User: The target is a cupin domain protein from Porphyromonadaceae: MLGQEISEFGHILSNDQLSVVHVDLPKGKKIAPHDHKGQDIFFSVVKGQVKATLNESEEHTLSPGTLLRFDGDVFIGIEALVDSEFFVYLINL

The starting antibody Fv, numbered sequentially along each chain, is: VH: QVQLVQSGAEVKKPGASVKVSCKASGYTLTSSEMHWVRQAPGQGLEWMGYIEPFSGDTKYNEKFRGKATMTSDTSASTAYMELSSLRSDDTAVYYCARERGYDFGYDYWGQGTTVTVSS VL: DIVMTQSPSTLSASVGDRVTITCKASQDVGQYLAWYQQKPGKAPKLLISDARRRQSGVPSRFSGSGSGTEFTLTISSLQPDDFATYFCQQNLYDPSTFGQGTKLEIK

The two are predicted to dock like this:
């Protein structure tokens, strides 16, 4: 097969150029603020709605169809407002 | 390679305090949470709380509020846990353990620090 | 606090046996369940996260299953290195809580 379908959760792809993480986050569960030094980050909601907080101040309410991009020196915290599913793409610089 | 190295064993008298260190290498301390887990002799594992090294924010198991104080020093890549007003039932092995933002589970642990409290 | 109850507390088995350890949560924890292996004098080692996701470097004979309130860790063909104590942990609700442990002993 030329294409690989990957639906598992967790770190589903990692190579010299990027990592991809697939996350299932139940309503109300949080991911504490953290950074991704040396990477450029793209955040894409598949299902549900999350609140992303950048550097503990800039808030984004994210729904399917919106891409959030931020520099890896930025700290991101995440809270699922409803049962949510998202991909994180971490591009190695 | 990710590694967590804790400070050495301590023997203390009741009423004293102890500060355990957990030095991180192989990753940036601010990229993850640092959890603390205790294990009394012959017993299971008990979650004590965590610190977010970026913000300095903490969350404690209510059982250990006022007993444990968790801090970090980002420039030294080190997390700390201080236990105050030690009692004999604080005798245990204390572990630091990492949880990365999108990984739910403690993928790296320190070697453990034995704290013995005896009269 | 969510109580995690493991069974059995002690399990005797022989090399080559298939063994199963069960963990029950007092409330639904979804798939937020981890399994750890601990040998005497050593720190716990993460085997399985998210109920089923085997960690890098963990032998394929280890597998996890379940969701909600009942979870299992299975070792398909027991090896000498597998004699240890095993703990489950729920990581959905604060405080995070561990099962009391299952000691796997050589028969």
């Amino acid at each position: 097969m030329l294409g690989q379908e990957i639906s598992e959760f967790g770190h589903i792809l990692s190579n010299d150029q990027l990592s991809v993480v697939h996350v299932d986050l139940p309503k109300g569960k949080k991911i504490a603020p953290h950074d991704h030094k040396g990477q450029d980050i793209f955040f894409s909601v598949v299902k549900g709605q999350v609140k992303a907080t950048l550097n503990e101040s800039e808030e984004h309410t994210l729904s399917p169809g919106t891409l959030l991009r931020f520099d890896g020196d930025v700290f991101i915290g995440i809270e699922a407002l409803v049962d949510s599913e998202f991909f994180v793409y971490l591009i190695n610089l | 390679q990710v590694q967590l190295v804790q400070s050495g064993a301590e023997v203390k008298k009741p009423g004293a305090s102890v500060k355990v260190s957990c030095k991180a290498s192989g990753y940036t301390l601010t990229s993850s949470e640092m959890h603390w887990v205790r294990q009394a002799p012959g017993q299971g594992l008990e979650w004590m709380g965590y610190i977010e090294p970026f913000s300095g924010d903490t969350k404690y198991n209510e059982k250990f509020r006022g007993k444990a104080t968790m801090t970090s020093d980002t420039s030294a890549s080190t997390a700390y846990m201080e236990l105050s007003s030690l009692r004999s039932d604080d005798t245990a092995v204390y572990y630091c353990a990492r949880e990365r933002g999108y990984d739910f589970g403690y993928d790296y642990w320190g070697q453990g620090t034995t704290v013995t409290v005896s009269s | 606090d969510i109580v995690m109850t493991q069974s059995p507390s002690t399990l005797s088995a022989s090399v080559g046996d298939r063994v199963t350890i069960t963990c029950k949560a007092s409330q639904d924890v979804g798939q937020y369940l981890a399994w750890y292996q601990q040998k005497p004098g050593k720190a716990p080692k993460l085997l399985i996260s998210d109920a089923r996701r085997r960690q890098s470097g963990v032998p394929s004979r280890f597998s996890g299953s379940g969701s909600g309130t009942e979870f299992t860790l299975t070792i398909s063909s027991l090896q000498p290195d597998d004699f240890a104590t095993y703990f489950c942990q729920q990581n959905l609700y604060d405080p995070s809580t561990f099962g009391q442990g299952t000691k796997l002993e050589i028969k």

All structures and binding changes here are computed predictions, not measurements.

What happens with heavy-chain p.Phe54Tyr and p.Asp103His?

Reply: This step scores below the starting design, which remains the template. Heavy-chain Tyr54 rests against target Pro33, Glu56 and Phe75, as phenylalanine does. Heavy-chain His103, however, loses the aspartate's hydrogen bond to target His11, the likelier source of the decline.

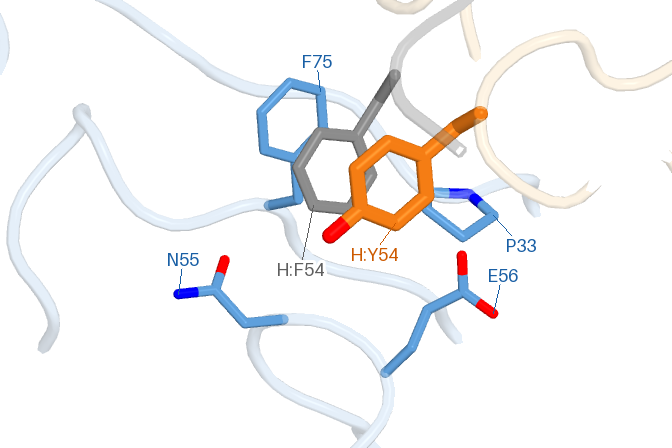
Heavy-chain p.Phe54Tyr, with the old side chain gray, the new one orange, and target Pro33, Asn55, Glu56 and Phe75 blue. Each close-up shows one of several predicted models, with close polar atoms joined by dashes; the text counts only contacts that most of the models share.

User: What about heavy-chain p.Ser31Arg with p.Glu52Leu?

Reply: The pair is predicted to be damaging and is dropped. In the template, heavy-chain Ser31 grazes target His34 and Asp35, while heavy-chain Glu52 lies against target Ala32. The variant cannot be placed reliably, so contacts offer no explanation.

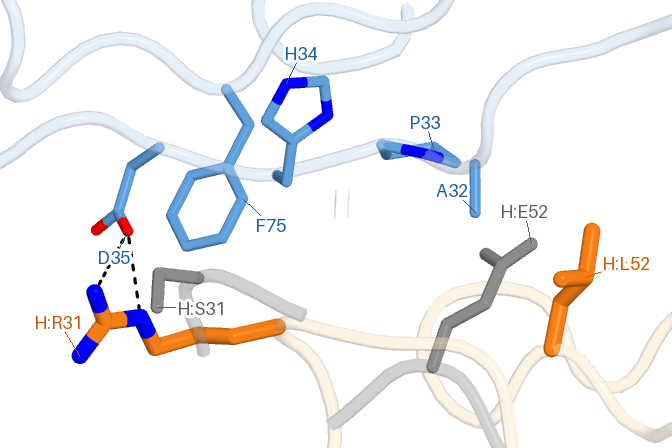
Heavy-chain p.Ser31Arg and p.Glu52Leu with target Ala32, Pro33, His34 and Asp35.

User: And heavy-chain p.Ser31Thr, p.Gly101Asp and p.Tyr102Leu?

Reply: The modelled interaction gets much weaker, and the template stays. Heavy-chain Tyr102, in CDR-H3, fits against a largely hydrophobic target patch including Val21, Ile31, His34 and Val88. Leucine may be too small to cover it, but with three replacements and an uncertain binding orientation, blame is tentative.

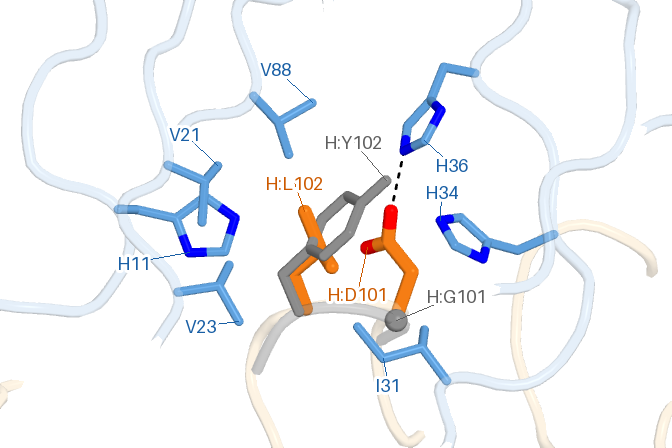
Heavy-chain p.Tyr102Leu and p.Gly101Asp with target Val21, Ile31, His34 and Val88.

User: How do heavy-chain p.Phe54Trp and p.Ser55Tyr fare?

Reply: They are predicted to be tolerated, without a gain that would change the template. In CDR-H2, Trp54 keeps target Pro33 and Phe75 but exchanges Glu56 for Asn55. Heavy-chain Tyr55 leans on target Pro33, whereas serine only brushes Glu56. Extra aromatic bulk seems to add little here.

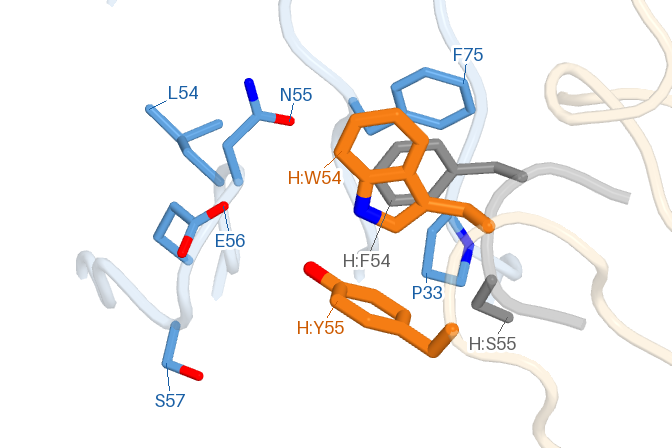
Heavy-chain p.Phe54Trp and p.Ser55Tyr with target Pro33, Asn55, Glu56 and Phe75.

User: What if heavy-chain p.Phe54Tyr accompanies light-chain p.Gly30Arg?

Reply: This step is predicted to be advantageous and becomes the template. Light-chain Gly30, in CDR-L1, has no lasting contact, whereas arginine forms salt bridges with target Asp24 and Asp83 and rests on Pro26. Heavy-chain Tyr54 adds target Asn55, and light-chain Leu92 gains packing against target Lys29. Pairing a positive charge with two carboxylates plausibly drives the gain, though the arginine is not tested alone.

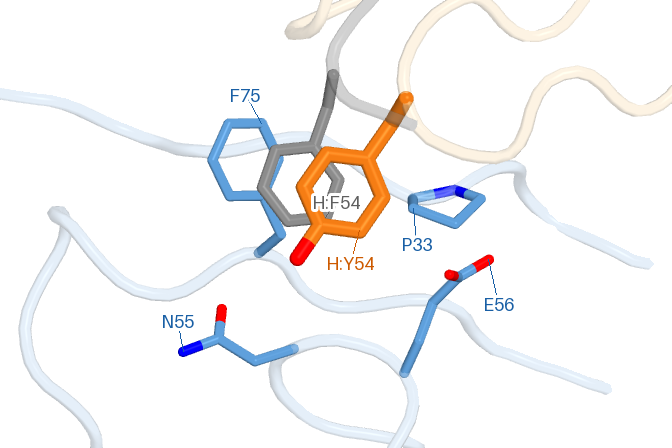
Heavy-chain p.Phe54Tyr with target Pro33, Asn55, Glu56 and Phe75.

User: What comes of heavy-chain p.Arg100His and light-chain p.Gln31Asn?

Reply: The variant scores about level with the template and is not kept. Heavy-chain position 100 still only skims the target around Asp35. The shorter light-chain Asn31 loosens its contact with target Phe9, while heavy-chain Ser31 gains a hydrogen bond to target Asp35, perhaps compensating.

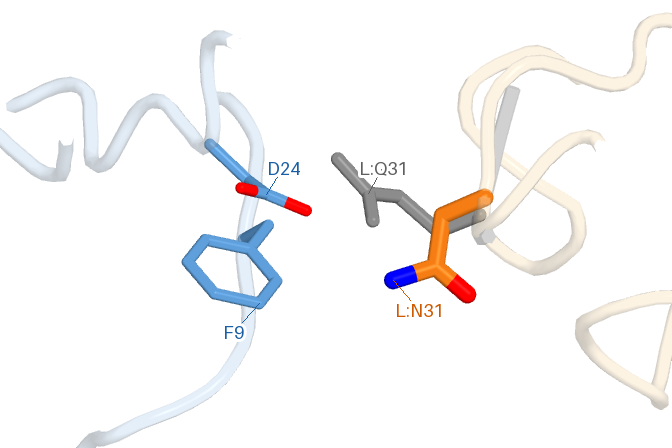
Light-chain p.Gln31Asn with target Phe9 and Asp24.

User: How about heavy-chain p.Thr30Ile and p.Arg100Tyr?

Reply: The modelled interaction gets stronger, and both replacements enter the template. Where arginine hardly reaches target Asp35, heavy-chain Tyr100 hydrogen-bonds to its backbone and lays its ring against target His34. Heavy-chain Ser31 also bonds to that aspartate. Heavy-chain Ile30 meets target Phe75 as threonine does, with a more hydrophobic surface, so either replacement may contribute.

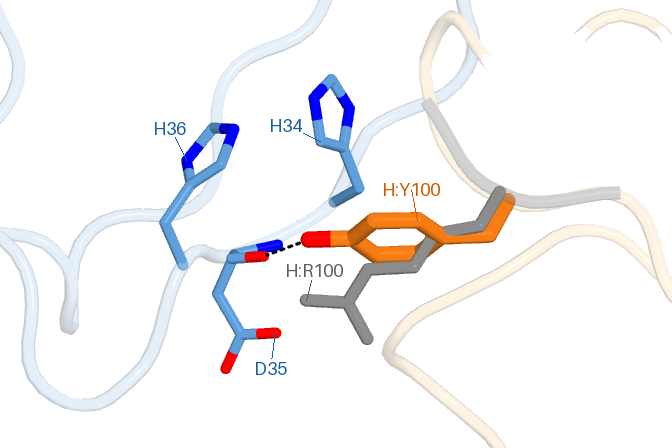
Heavy-chain p.Arg100Tyr with target His34, Asp35 and His36.

User: What do heavy-chain p.Tyr102Arg and light-chain p.Leu92Tyr do?

Reply: They score far below the template and are discarded. Heavy-chain Arg102 retains target Val21 and Ile31 but loses Val23, His34, Val88 and the hydrogen bond to His36. A flexible, charged side chain probably suits this patch poorly. Light-chain Tyr92 keeps target Pro26 but loses Lys29, and several heavy-chain contacts disappear elsewhere.

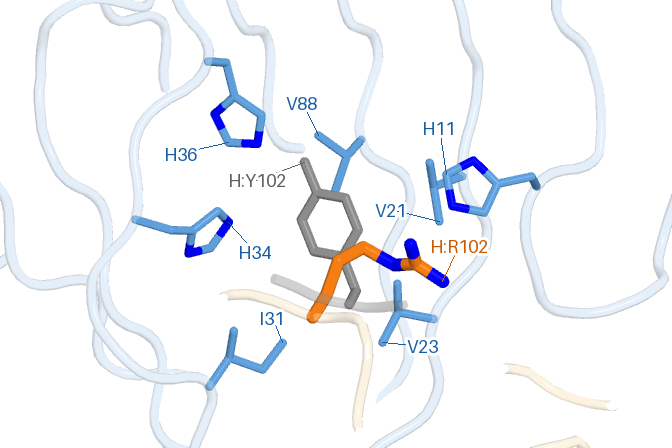
Heavy-chain p.Tyr102Arg with target Val21, Val23, Ile31, His34, His36 and Val88.

User: And heavy-chain p.Ile30Val with p.Ser31Ala?

Reply: The modelled interaction weakens, so the template stands. In CDR-H1, Val30 still meets target Phe75, but heavy-chain Ala31 lacks serine's hydroxyl and loses the hydrogen bond to target Asp35. That loss is the more apparent explanation.

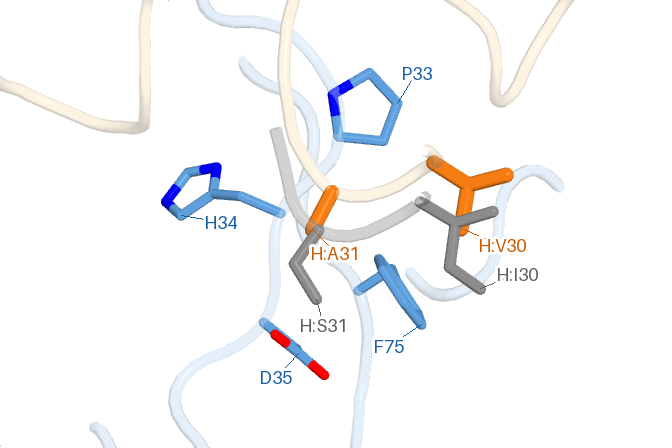
Heavy-chain p.Ser31Ala and p.Ile30Val with target Pro33, His34, Asp35 and Phe75.

User: What follows from heavy-chain p.Gly101Pro and light-chain p.Leu92Asp?

Reply: This step is predicted to be severely damaging and is not adopted. In CDR-L3, Asp92 gives up leucine's packing against target Pro26 and Lys29, along with a backbone hydrogen bond. Heavy-chain Pro101 presses closer to target His34 than glycine does, but heavy-chain Tyr100 and Ser31 lose their bonds to target Asp35. Lost hydrophobic surface and a constrained loop could both matter.

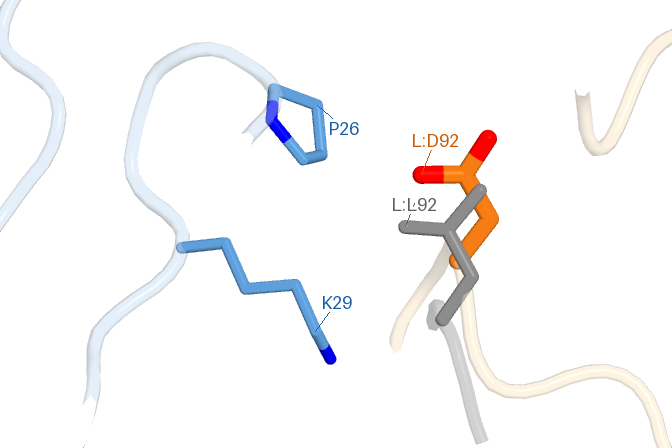
Light-chain p.Leu92Asp with target Pro26 and Lys29.

User: How do heavy-chain p.Tyr54Thr, p.Gly101Thr and p.Phe104Arg compare?

Reply: They score far below the template, which is retained. Heavy-chain Phe104 nestles against target Val23, Lys29 and Ile31, while arginine merely grazes the area, perhaps disfavored by nonpolar neighbors and the lysine's charge. Heavy-chain Thr54 loses target Asn55 and Phe75. Heavy-chain Thr101 gains packing, but as with proline, the neighboring Tyr100 loses its contacts.

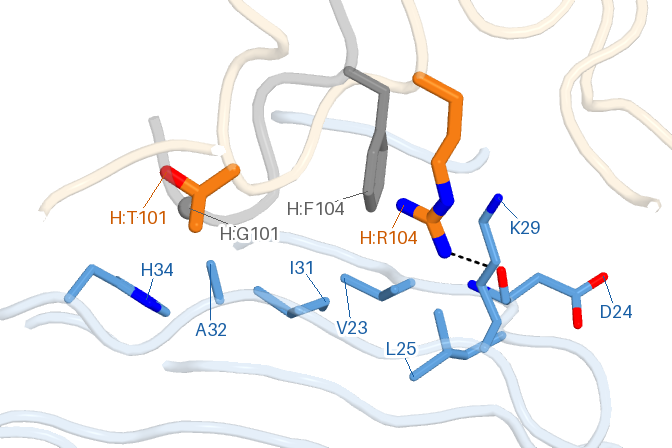
Heavy-chain p.Phe104Arg and p.Gly101Thr with target Val23, Lys29, Ile31 and His34.

User: What about heavy-chain p.Tyr54Phe and p.Phe104Thr with light-chain p.Tyr32Gln?

Reply: The modelled interaction becomes much weaker, and none is kept. Heavy-chain Thr104 loses the phenylalanine's contacts, and heavy-chain Phe54 loses target Asn55. Light-chain Gln32 preserves the hydrogen bond to the target Asp24 backbone, but not the packing against Pro26 and Lys29. Removing two rings from adjoining surfaces probably explains much of the drop.

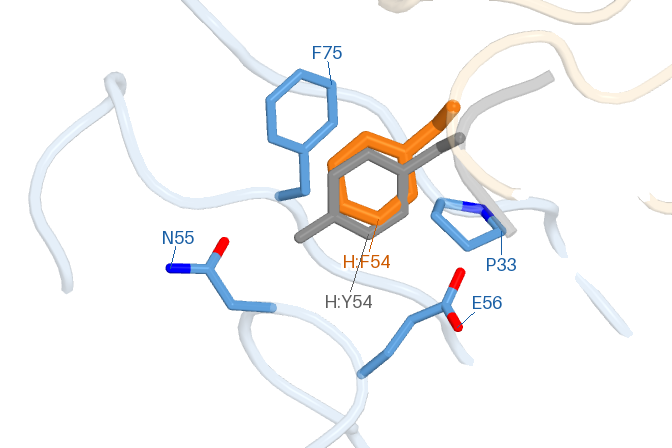
Heavy-chain p.Tyr54Phe with target Pro33, Asn55, Glu56 and Phe75.

User: And heavy-chain p.Ser31Arg with light-chain p.Tyr32Thr?

Reply: These are predicted to be damaging, leaving the template unchanged. Heavy-chain Arg31 trades the bond to target Asp35 for a salt bridge with Glu56 and contact with Phe75. Light-chain Thr32 loses its hold on target Asp24, Pro26 and Lys29. Contacts rearrange elsewhere too, and the gains apparently fail to cover the losses.

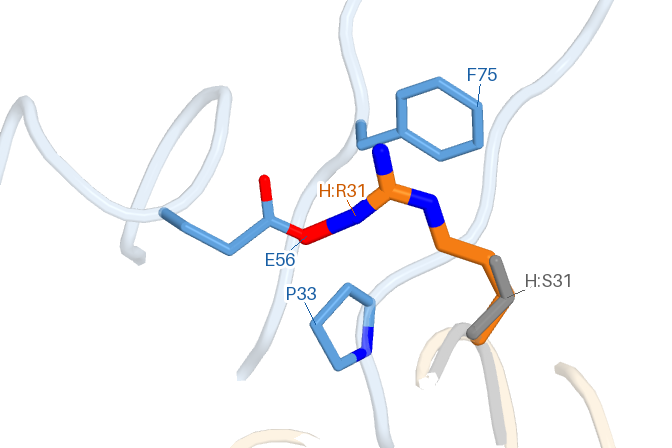
Heavy-chain p.Ser31Arg with target Pro33, Glu56 and Phe75, the old binder superimposed on the new pose.

User: What happens with heavy-chain p.Met34Ile and p.Asp103Thr plus light-chain p.Arg53Ser?

Reply: The variant scores above the template and takes its place. Heavy-chain Thr103 keeps a hydrogen bond to target His11, and Ser53 in CDR-L2 swaps arginine's packing against that histidine for a bond to its backbone. Small hydroxyl side chains may fit well here. Heavy-chain Ser31 and Glu52 gain contacts, while light-chain Asn91 loses one. Heavy-chain position 34 has no stable target contact before or after, and the credit cannot be divided.

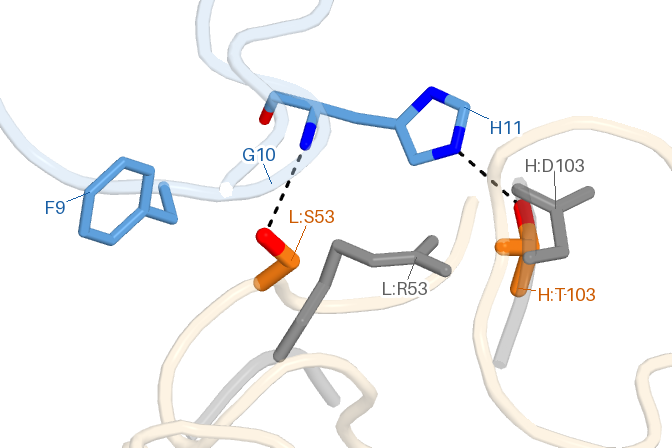
Light-chain p.Arg53Ser and heavy-chain p.Asp103Thr with target Phe9, Gly10 and His11.

User: How does heavy-chain p.Tyr100Gly fare with light-chain p.Tyr32Arg and p.Ser53Asp?

Reply: The combination is predicted to be tolerated, scoring about the same, so the template stays. Heavy-chain Gly100 loses target His34 and Asp35. Light-chain Arg32 keeps the target Asp24 bond and Pro26 contact, though not Lys29. Light-chain Asp53 adds packing against target Gly10 and His11 and a bond to the histidine's side chain, possibly offsetting the losses.

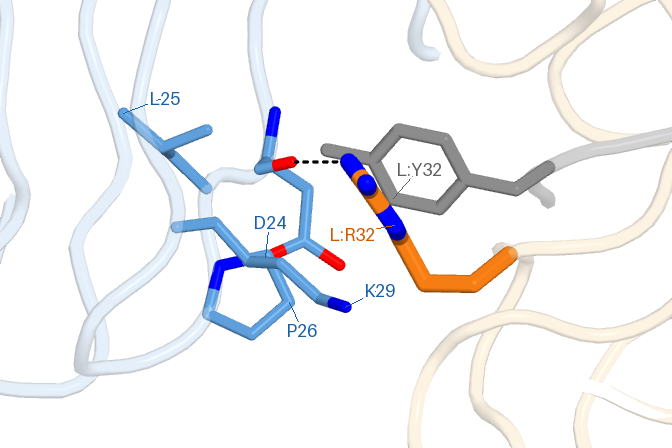
Light-chain p.Tyr32Arg with target Asp24, Leu25, Pro26 and Lys29.

User: What about light-chain p.Arg30Asn and p.Asp50Ser?

Reply: The modelled interaction gets weaker, and neither is kept. Neutral light-chain Asn30 cannot form arginine's salt bridges with target Asp24 and Asp83, which supports a role for charge there. However, light-chain Ser50 also loses target Gly10, and heavy-chain Thr103 loses its bond to target His11.

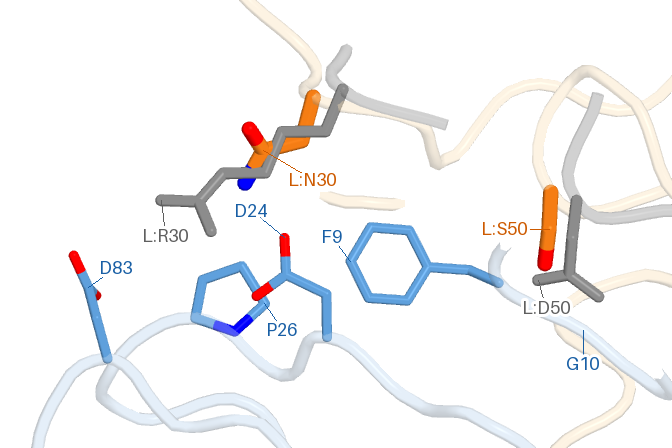
Light-chain p.Arg30Asn and p.Asp50Ser with target Gly10, Asp24, Pro26 and Asp83.

User: Which design is best overall?

Reply: The last template, which scores far above the start in predicted binding. It carries heavy-chain p.Thr30Ile, p.Met34Ile, p.Phe54Tyr, p.Arg100Tyr and p.Asp103Thr, with light-chain p.Gly30Arg and p.Arg53Ser.

Its sequence is: VH: QVQLVQSGAEVKKPGASVKVSCKASGYTLISSEIHWVRQAPGQGLEWMGYIEPYSGDTKYNEKFRGKATMTSDTSASTAYMELSSLRSDDTAVYYCAREYGYTFGYDYWGQGTTVTVSS VL: DIVMTQSPSTLSASVGDRVTITCKASQDVRQYLAWYQQKPGKAPKLLISDARSRQSGVPSRFSGSGSGTEFTLTISSLQPDDFATYFCQQNLYDPSTFGQGTKLEIK

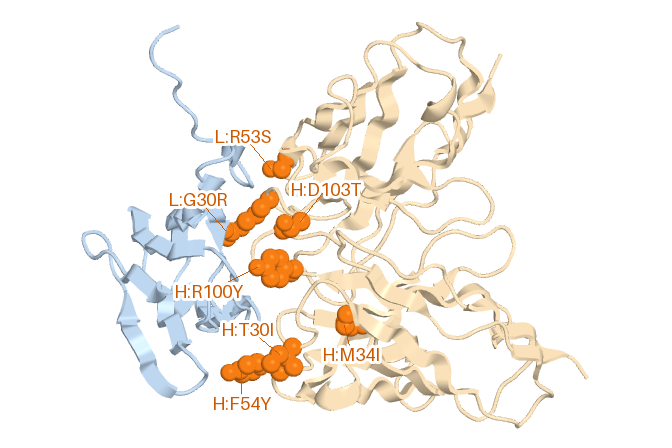
The final complex, with the target pale blue, the binder pale orange and side chains that differ from the start as orange spheres.

User: What does this target want from a binder?

Reply: The predictions favor an aromatic core, with heavy-chain Tyr102 and Phe104 covering the hydrophobic target strands around Val23 and Ile31. They also favor a ring at heavy-chain position 54 against target Pro33 and Phe75, and light-chain Leu92 against target Pro26.

Around that core, they favor positive light-chain Arg30 beside target Asp24 and Asp83, heavy-chain Ser31 bonding to target Asp35, and compact hydrogen-bonding residues at heavy-chain 103 and light-chain 53 beside target His11. Light-chain position 32 seems to need enough reach for both target Asp24 and Pro26, as tyrosine and arginine have. Heavy-chain Tyr100 looks useful but replaceable alongside other changes.

They argue against shrinking or charging the core rings, replacing heavy-chain Gly101, or putting aspartate at light-chain 92. Because every step combines replacements, each of these preferences remains an inference.